Client: The target is a PIN domain-containing protein from Verrucomicrobiae: MKPYFDTSVLIKSYVMEPRSEEAIENINQAGTGFPISHITTLEMTNALQLKVFRNEISQQVASRYLRAFESDIESGYIYYPPHDIGSIFLRAQKLSLDHSTTLGSRSLDILHVASALEFGCDTLITFDQKQERLAKEAGLQTH

The starting minibinder is: MTPEERLAAEMERDPESGIELMRELAEEEGEEMRVALAGRMSAIAYEAVKGSPELREQFREAHDEILEQ

The two are predicted to dock like this:
Amino acid sequence: MKPYFDTSVLIKSYVMEPRSEEAIENINQAGTGFPISHITTLEMTNALQLKVFRNEISQQVASRYLRAFESDIESGYIYYPPHDIGSIFLRAQKLSLDHSTTLGSRSLDILHVASALEFGCDTLITFDQKQERLAKEAGLQTH
Amino acid sequence: MTPEERLAAEMERDPESGIELMRELAEEEGEEMRVALAGRMSAIAYEAVKGSPELREQFREAHDEILEQ
Repeated sequence: MKPYFDTSVLIKSYVMEPRSEEAIENINQAGTGFPISHITTLEMTNALQLKVFRNEISQQVASRYLRAFESDIESGYIYYPPHDIGSIFLRAQKLSLDHSTTLGSRSLDILHVASALEFGCDTLITFDQKQERLAKEAGLQTH
Repeated sequence: MTPEERLAAEMERDPESGIELMRELAEEEGEEMRVALAGRMSAIAYEAVKGSPELREQFREAHDEILEQ
């Protein structure tokens, strides 16, 4: 299995909140390493900063989580695969043309599915039911 | 033995002692350890407690305390 984790799952493996048990189980089953996109990094960063905005955590705690995420990239536990960003965007455009009128998919969700396909992933793991349906239509397994 | 290995072993042996080891590691090693506990080490430790509501609550309390201090 070569999984791609949506940010909704990945963040719960760092921040202990509802469904963290599911997130941790899925990530541990992936083994020693799995790919992420630069979109993942933007979303992880922004999700942590929004928790500060909403007064759920301090800036210090958010910075600790972000450093932990960056450390996992530096160690190679998670990684950015080589890829053609233009190909990802063209694939995303095709997915939107094929599916958005029926699924109502949002651009960033589509970009994750396109990235998973471009990285050669066979599975997309997400807590978002709309993204799960798009992933299935695109030929990815889901959990 | 690395702190990650020590924590994994203790959590498997005795989860309550593993949770206390988290506190000890955070006190002994400071900010760098708190970052490690926020990441991969926390994921490993959580696996040991996920089947017990009481242990999950103890883990969450320790985790939050360590990260807020």

Consultant: All the structures and binding effects we discuss are computed, not measured.

Client: Is the interaction with the target likely to be reinforced by R34L/A43Q in the binder?

Consultant: Yes, likely reinforced, and greatly. Both sit in binder helix 3. R34 lies against the target's R64, positive beside positive, and leucine keeps the contact without the repulsion. A43 rests on target I24, while the longer Q43 reaches target S13 and hydrogen-bonds to its backbone. Either change could explain the gain, and both carry forward in the running best.

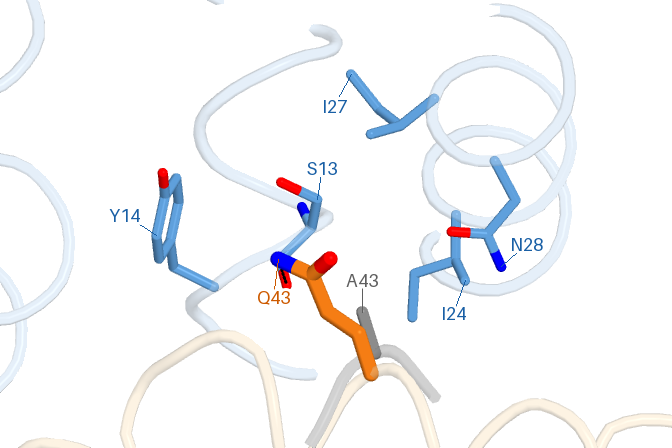
A43Q near target S13, I24 and N28, with the old side chain gray, the new one orange and target residues blue. In every panel, a dashed line is a polar contact in that particular model; the text follows the consensus of the predictions, so the two can differ.

Client: Does S42G weaken or strengthen binding?

Consultant: It strengthens predicted binding. S42, in helix 3, has no consistent target contact, and glycine only grazes target M16. Binder R56 gains a salt bridge to target E21, so removing the side chain may let the surfaces settle together better. S42G joins the running best.

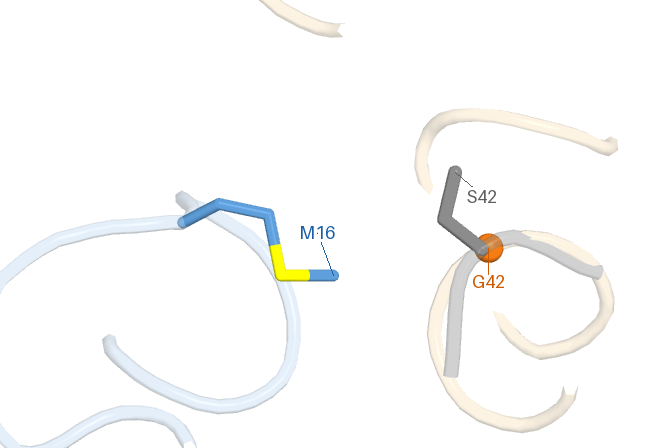
S42G beside target M16.

Client: Is A38W/E68A expected to be affinity-enhancing or affinity-reducing?

Consultant: Expected to be strongly reducing. In the running best, A38 nestles against target R64 and Y65, while E68, in helix 4, hydrogen-bonds to target S58 and touches V61. The variant has no reliable placement. Tryptophan may crowd a tight spot, and alanine cannot make those side-chain bonds, but I can't separate the effects.

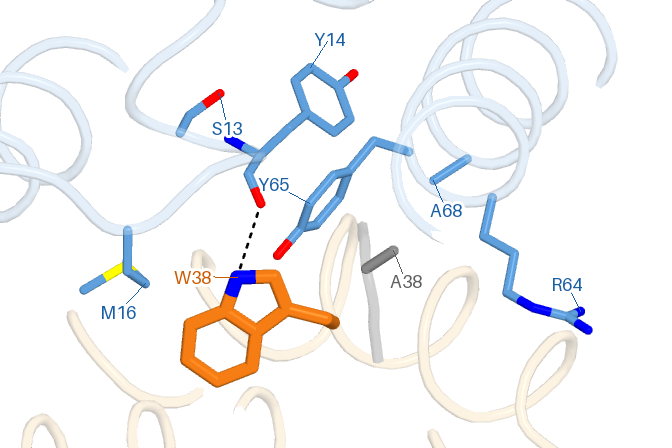
A38W with target R64, Y65 and A68.

Client: Is the interaction likely to be reinforced by Y46N/E68Y?

Consultant: No, likely badly undermined. Binder Y46 covers target M16, S20, E21 and I24, a span asparagine is too small to match. The binder adopts a different pose, with N46 skimming target P82 and H83, and Y68 meeting target K2, G33 and Y79. Those contacts apparently don't make up for the original ones.

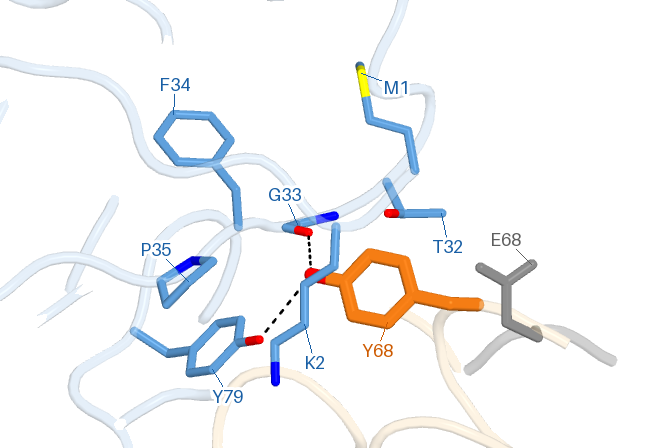
E68Y near target K2, G33 and Y79, with the old binder laid onto the new pose.

Client: Does E31L/L67F weaken or strengthen binding?

Consultant: It sharply weakens predicted binding, leaving the binder's position uncertain. E31, in helix 3, forms a salt bridge with target R64 that leucine cannot. L67, in helix 4, fits against target V61 and Y65, where a rigid ring may be too bulky. Either could be responsible.

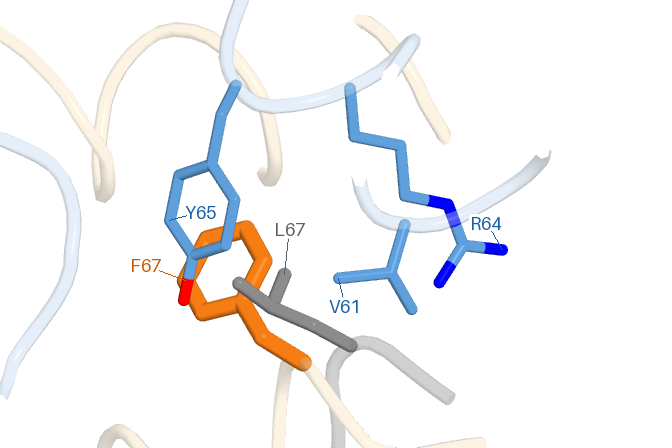
L67F with target V61, R64 and Y65.

Client: Is L34Y expected to be affinity-enhancing or affinity-reducing?

Consultant: Expected to be heavily reducing. L34 leans on target R64, and with tyrosine no convincing complex emerges. I infer that this spot suits a compact nonpolar side chain better than a large aromatic one.

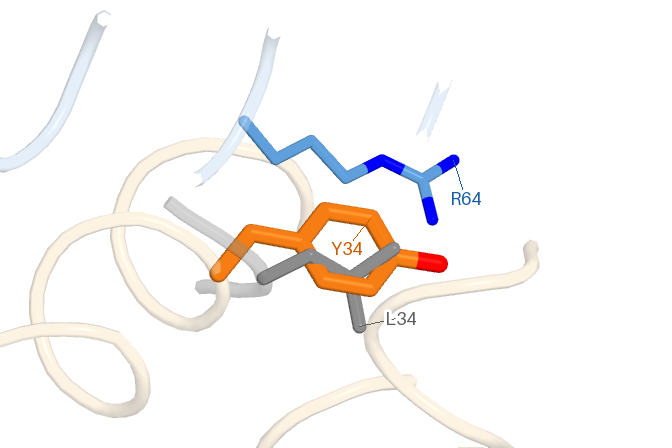
L34Y beside target R64.

Client: Is the interaction likely to be reinforced by V35A/I44L?

Consultant: No, likely much undermined. In helix 3, V35 contacts target R67 and A68, while alanine retains only R67. Position 44 goes from no regular contact to brushing target N28. Binder E31 and A38 also lose their packing against target R64. Lost bulk at 35 is a plausible cause, though I44L may contribute.

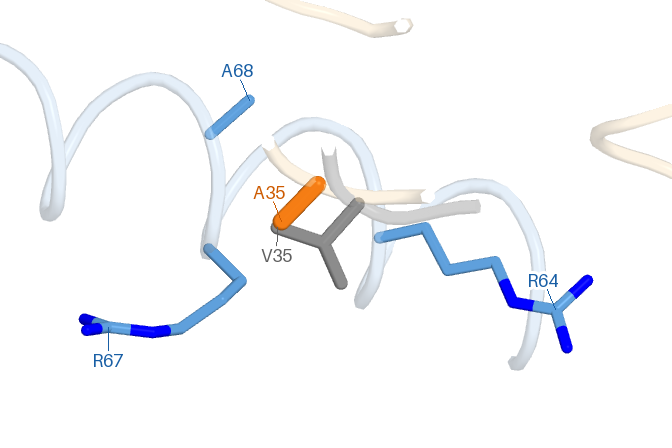
V35A with target R64, R67 and A68.

Client: Does L67T weaken or strengthen binding?

Consultant: It weakens predicted binding considerably. Threonine keeps the backbone hydrogen bond to target R64 and the contact with Y65, but loses V61. Leucine's nonpolar reach across both V61 and Y65 seems to matter.

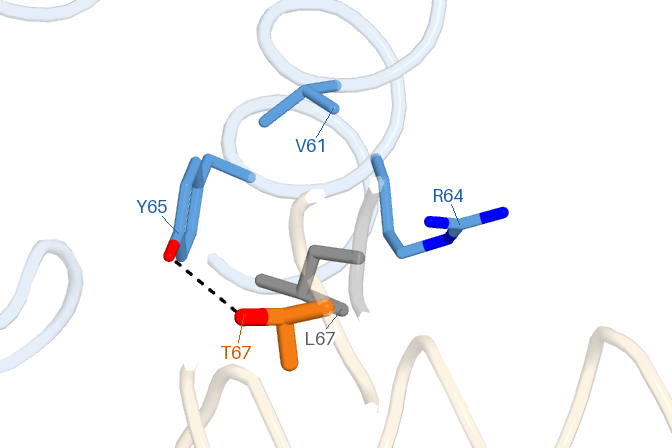
L67T with target V61, R64 and Y65.

Client: Is R40K/E68M expected to be affinity-enhancing or affinity-reducing?

Consultant: Expected to be severely reducing, with no trustworthy pose. R40, in helix 3, lies against target Y77 and hydrogen-bonds to it. Lysine keeps the charge but lacks arginine's flat, multi-donor tip, and methionine is a poor replacement for E68 as a partner to target S58. Their shares of the loss are unclear.

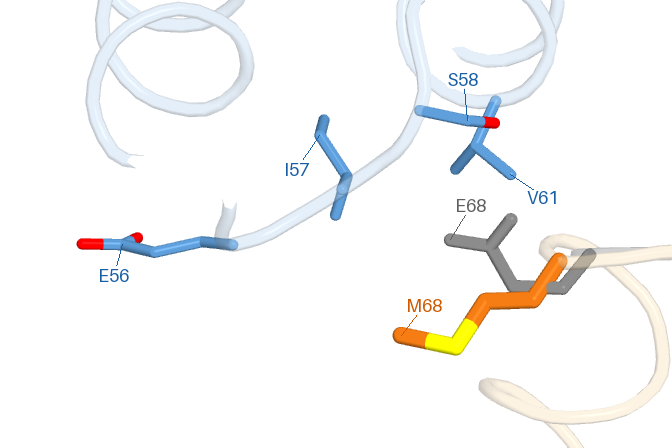
E68M near target S58 and V61, with the variant laid onto the earlier design's pose.

Client: Is the interaction likely to be reinforced by G39A/L67Q?

Consultant: No, likely seriously undermined, and the binder finds no definite placement. G39, in helix 3, just brushes target Y14 and A68, so even a methyl group might crowd it. Glutamine at 67 also brings a polar group to the nonpolar patch at target V61 and Y65. Either might be enough.

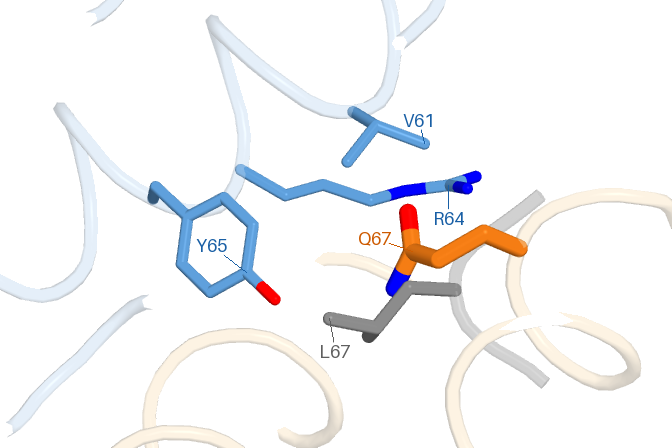
L67Q near target V61, R64 and Y65, with the variant laid onto the earlier design's pose.

Client: Does K50R weaken or strengthen binding?

Consultant: Neither; predicted binding is about steady. K50, in helix 3, hardly meets target E21, whereas arginine forms a salt bridge with target E25. That pair may add little because water competes for exposed charges. The running best keeps K50.

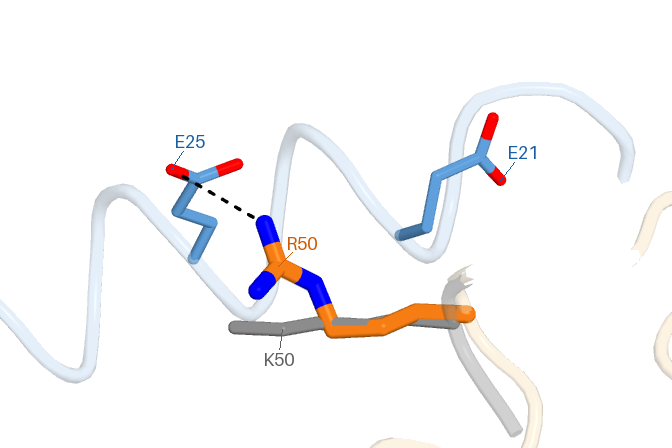
K50R with target E21 and E25.

Client: Is E47D/L67E expected to be affinity-enhancing or affinity-reducing?

Consultant: Expected to be markedly reducing. E47, in helix 3, touches target I24 and hydrogen-bonds to N28, while the shorter aspartate only skims N28. E67 gains a hydrogen bond to target Y65 but loses V61, as threonine did. Both positions give up nonpolar contact, which the new bond apparently can't offset.

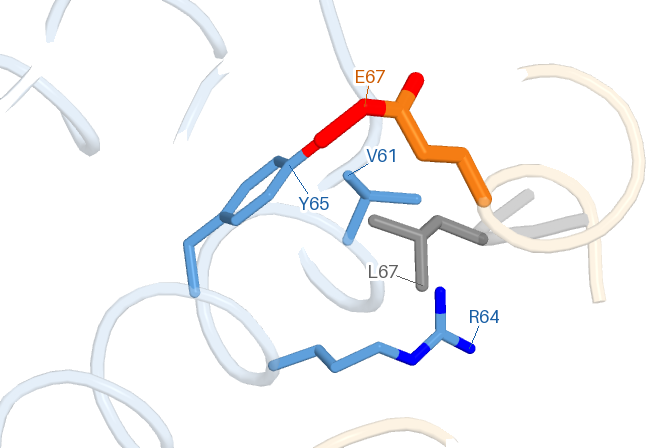
L67E with target V61, R64 and Y65.

Client: Is the interaction likely to be reinforced by E61R/Q69M?

Consultant: Yes, likely reinforced. Binder position 61, in helix 4, has no lasting target contact before or after. At the binder's tail, Q69 hydrogen-bonds through its backbone to target R64, and M69 adds a similar bond to Q60. Since these use the backbone, they don't explain a preference for methionine, and the charge reversal at 61 may matter too. Both substitutions enter the running best.

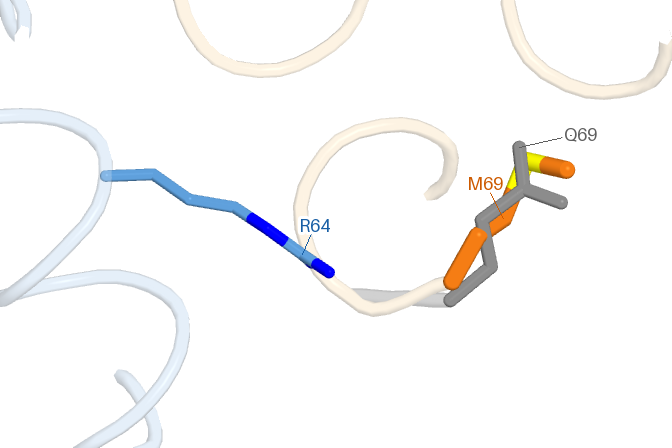
Q69M beside target R64.

Client: Does Y46W weaken or strengthen binding?

Consultant: It weakens predicted binding. Tryptophan still meets target M16, E21 and I24 but loses S20, and binder Q43, R56 and R60 each shed some packing. The larger ring probably disturbs its neighbors' fit.

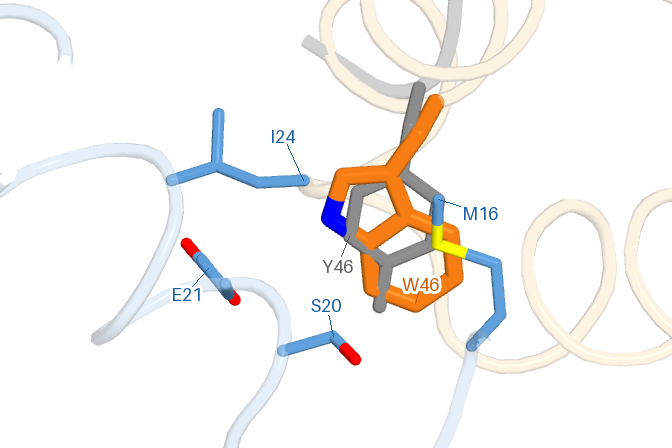
Y46W with target M16, S20, E21 and I24.

Client: Is V35D expected to be affinity-enhancing or affinity-reducing?

Consultant: Expected to be greatly reducing. Aspartate forms salt bridges with target R64 and R67, but gives up valine's packing against those two and A68. The site seems to favor nonpolar contact with the arginines' stems, and partly burying a carboxylate may cost more than the bridges return.

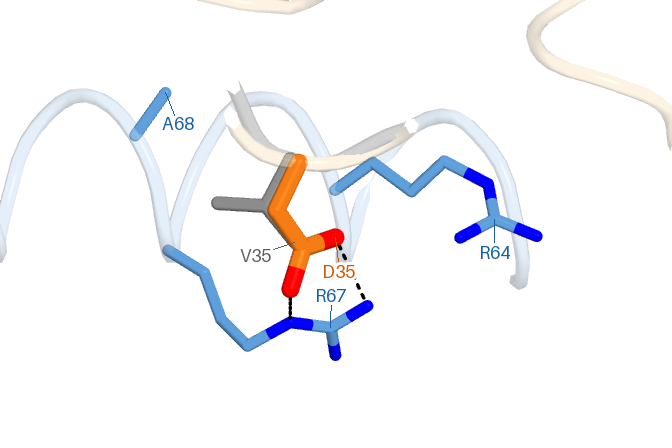
V35D with target R64, R67 and A68.

Client: Is the interaction likely to be reinforced by Q43L?

Consultant: No, likely much undermined. Leucine keeps Q43's contact with target I24 but loses S13, including the hydrogen bond to its backbone. Alanine also lacked that bond, which suggests glutamine's polar tip is valuable here.

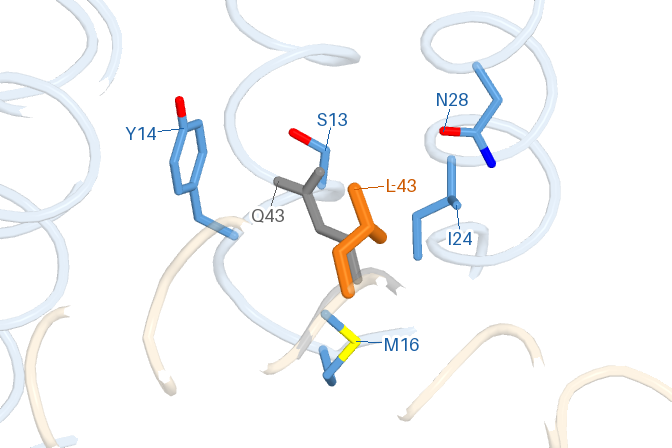
Q43L with target S13, I24 and N28.

Client: Does V35L/R40H weaken or strengthen binding?

Consultant: It substantially weakens predicted binding. L35 extends to target S71 but leaves R64, and binder A38 loses target R64 and Y65. H40 still touches target Y77 and gains a backbone hydrogen bond to D72, but loses arginine's bond to Y77. Either substitution might shift helix 3.

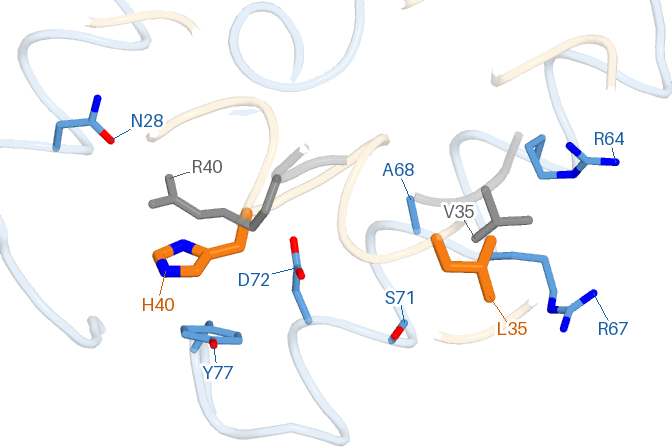
V35L/R40H with target R64, R67, A68, S71, D72 and Y77.

Client: Is E68L expected to be affinity-enhancing or affinity-reducing?

Consultant: Expected to be sharply reducing. Glutamate hydrogen-bonds to both the backbone and side chain of target S58, whereas leucine only glances off target I57, V61, R64 and Y65. With E68 changed alone, this is the clearest sign that those bonds anchor the end of helix 4.

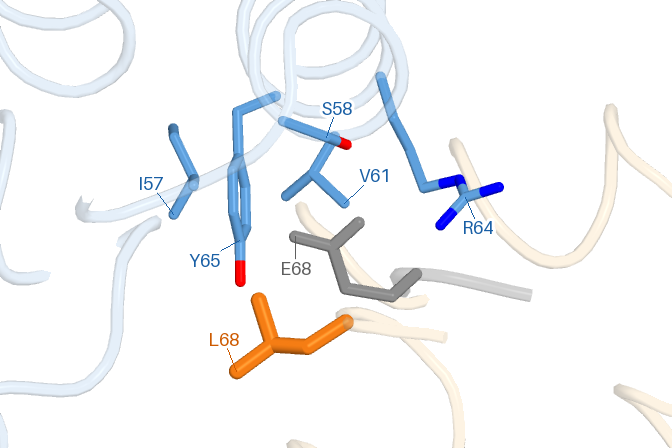
E68L with target I57, S58, V61, R64 and Y65.

Client: Is the interaction likely to be reinforced by Y46H/E68P?

Consultant: No, likely deeply undermined, with no dependable binding geometry. Histidine offers less surface than tyrosine to target M16 and I24. Proline removes the carboxylate that holds target S58 and may distort the helix end. Both plausibly contribute.

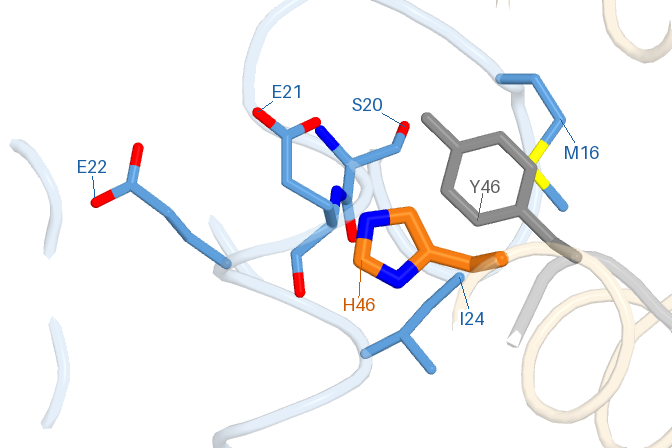
Y46H near target M16, S20, E21 and I24, with the variant laid onto the earlier design's pose.

Client: Which design comes out best overall?

Consultant: The one carrying R34L/S42G/A43Q/E61R/Q69M. It is predicted to bind far better than the start, with a confidently modelled interface.

Its sequence is: MTPEERLAAEMERDPESGIELMRELAEEEGEEMLVALAGRMGQIAYEAVKGSPELREQFRRAHDEILEM

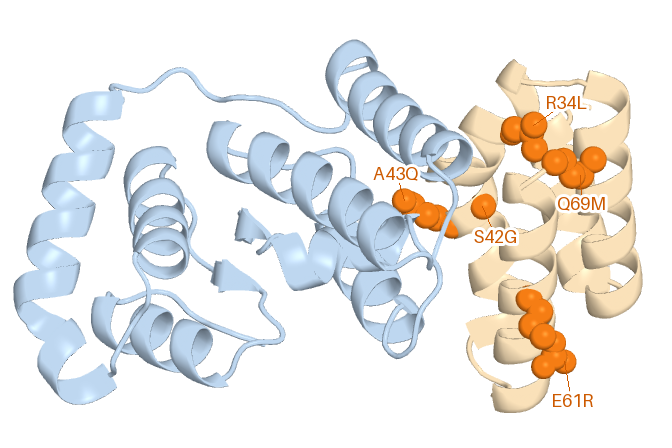
The whole final complex, target pale blue and binder pale orange, with side chains that differ from the start as orange spheres.

Client: What does this target want from a binder?

Consultant: The predictions favor modest nonpolar side chains around target R64 through A68: binder L34, V35 and L67, with L67 also reaching target V61. They favor tyrosine at 46 across target M16 and I24, glycine at 42, and Q43 and E68 as hydrogen-bond partners for target S13 and S58. Binder E31, A38, G39, R40 and E47 look worth keeping, and R61 and M69 worth adopting, though each was changed only in a pair.

They disfavor tyrosine at 34, tryptophan at 46, polar replacements at 35 or 67, and leucine at 43 or 68. A new salt bridge is no guarantee of better predicted binding, especially when it displaces close packing.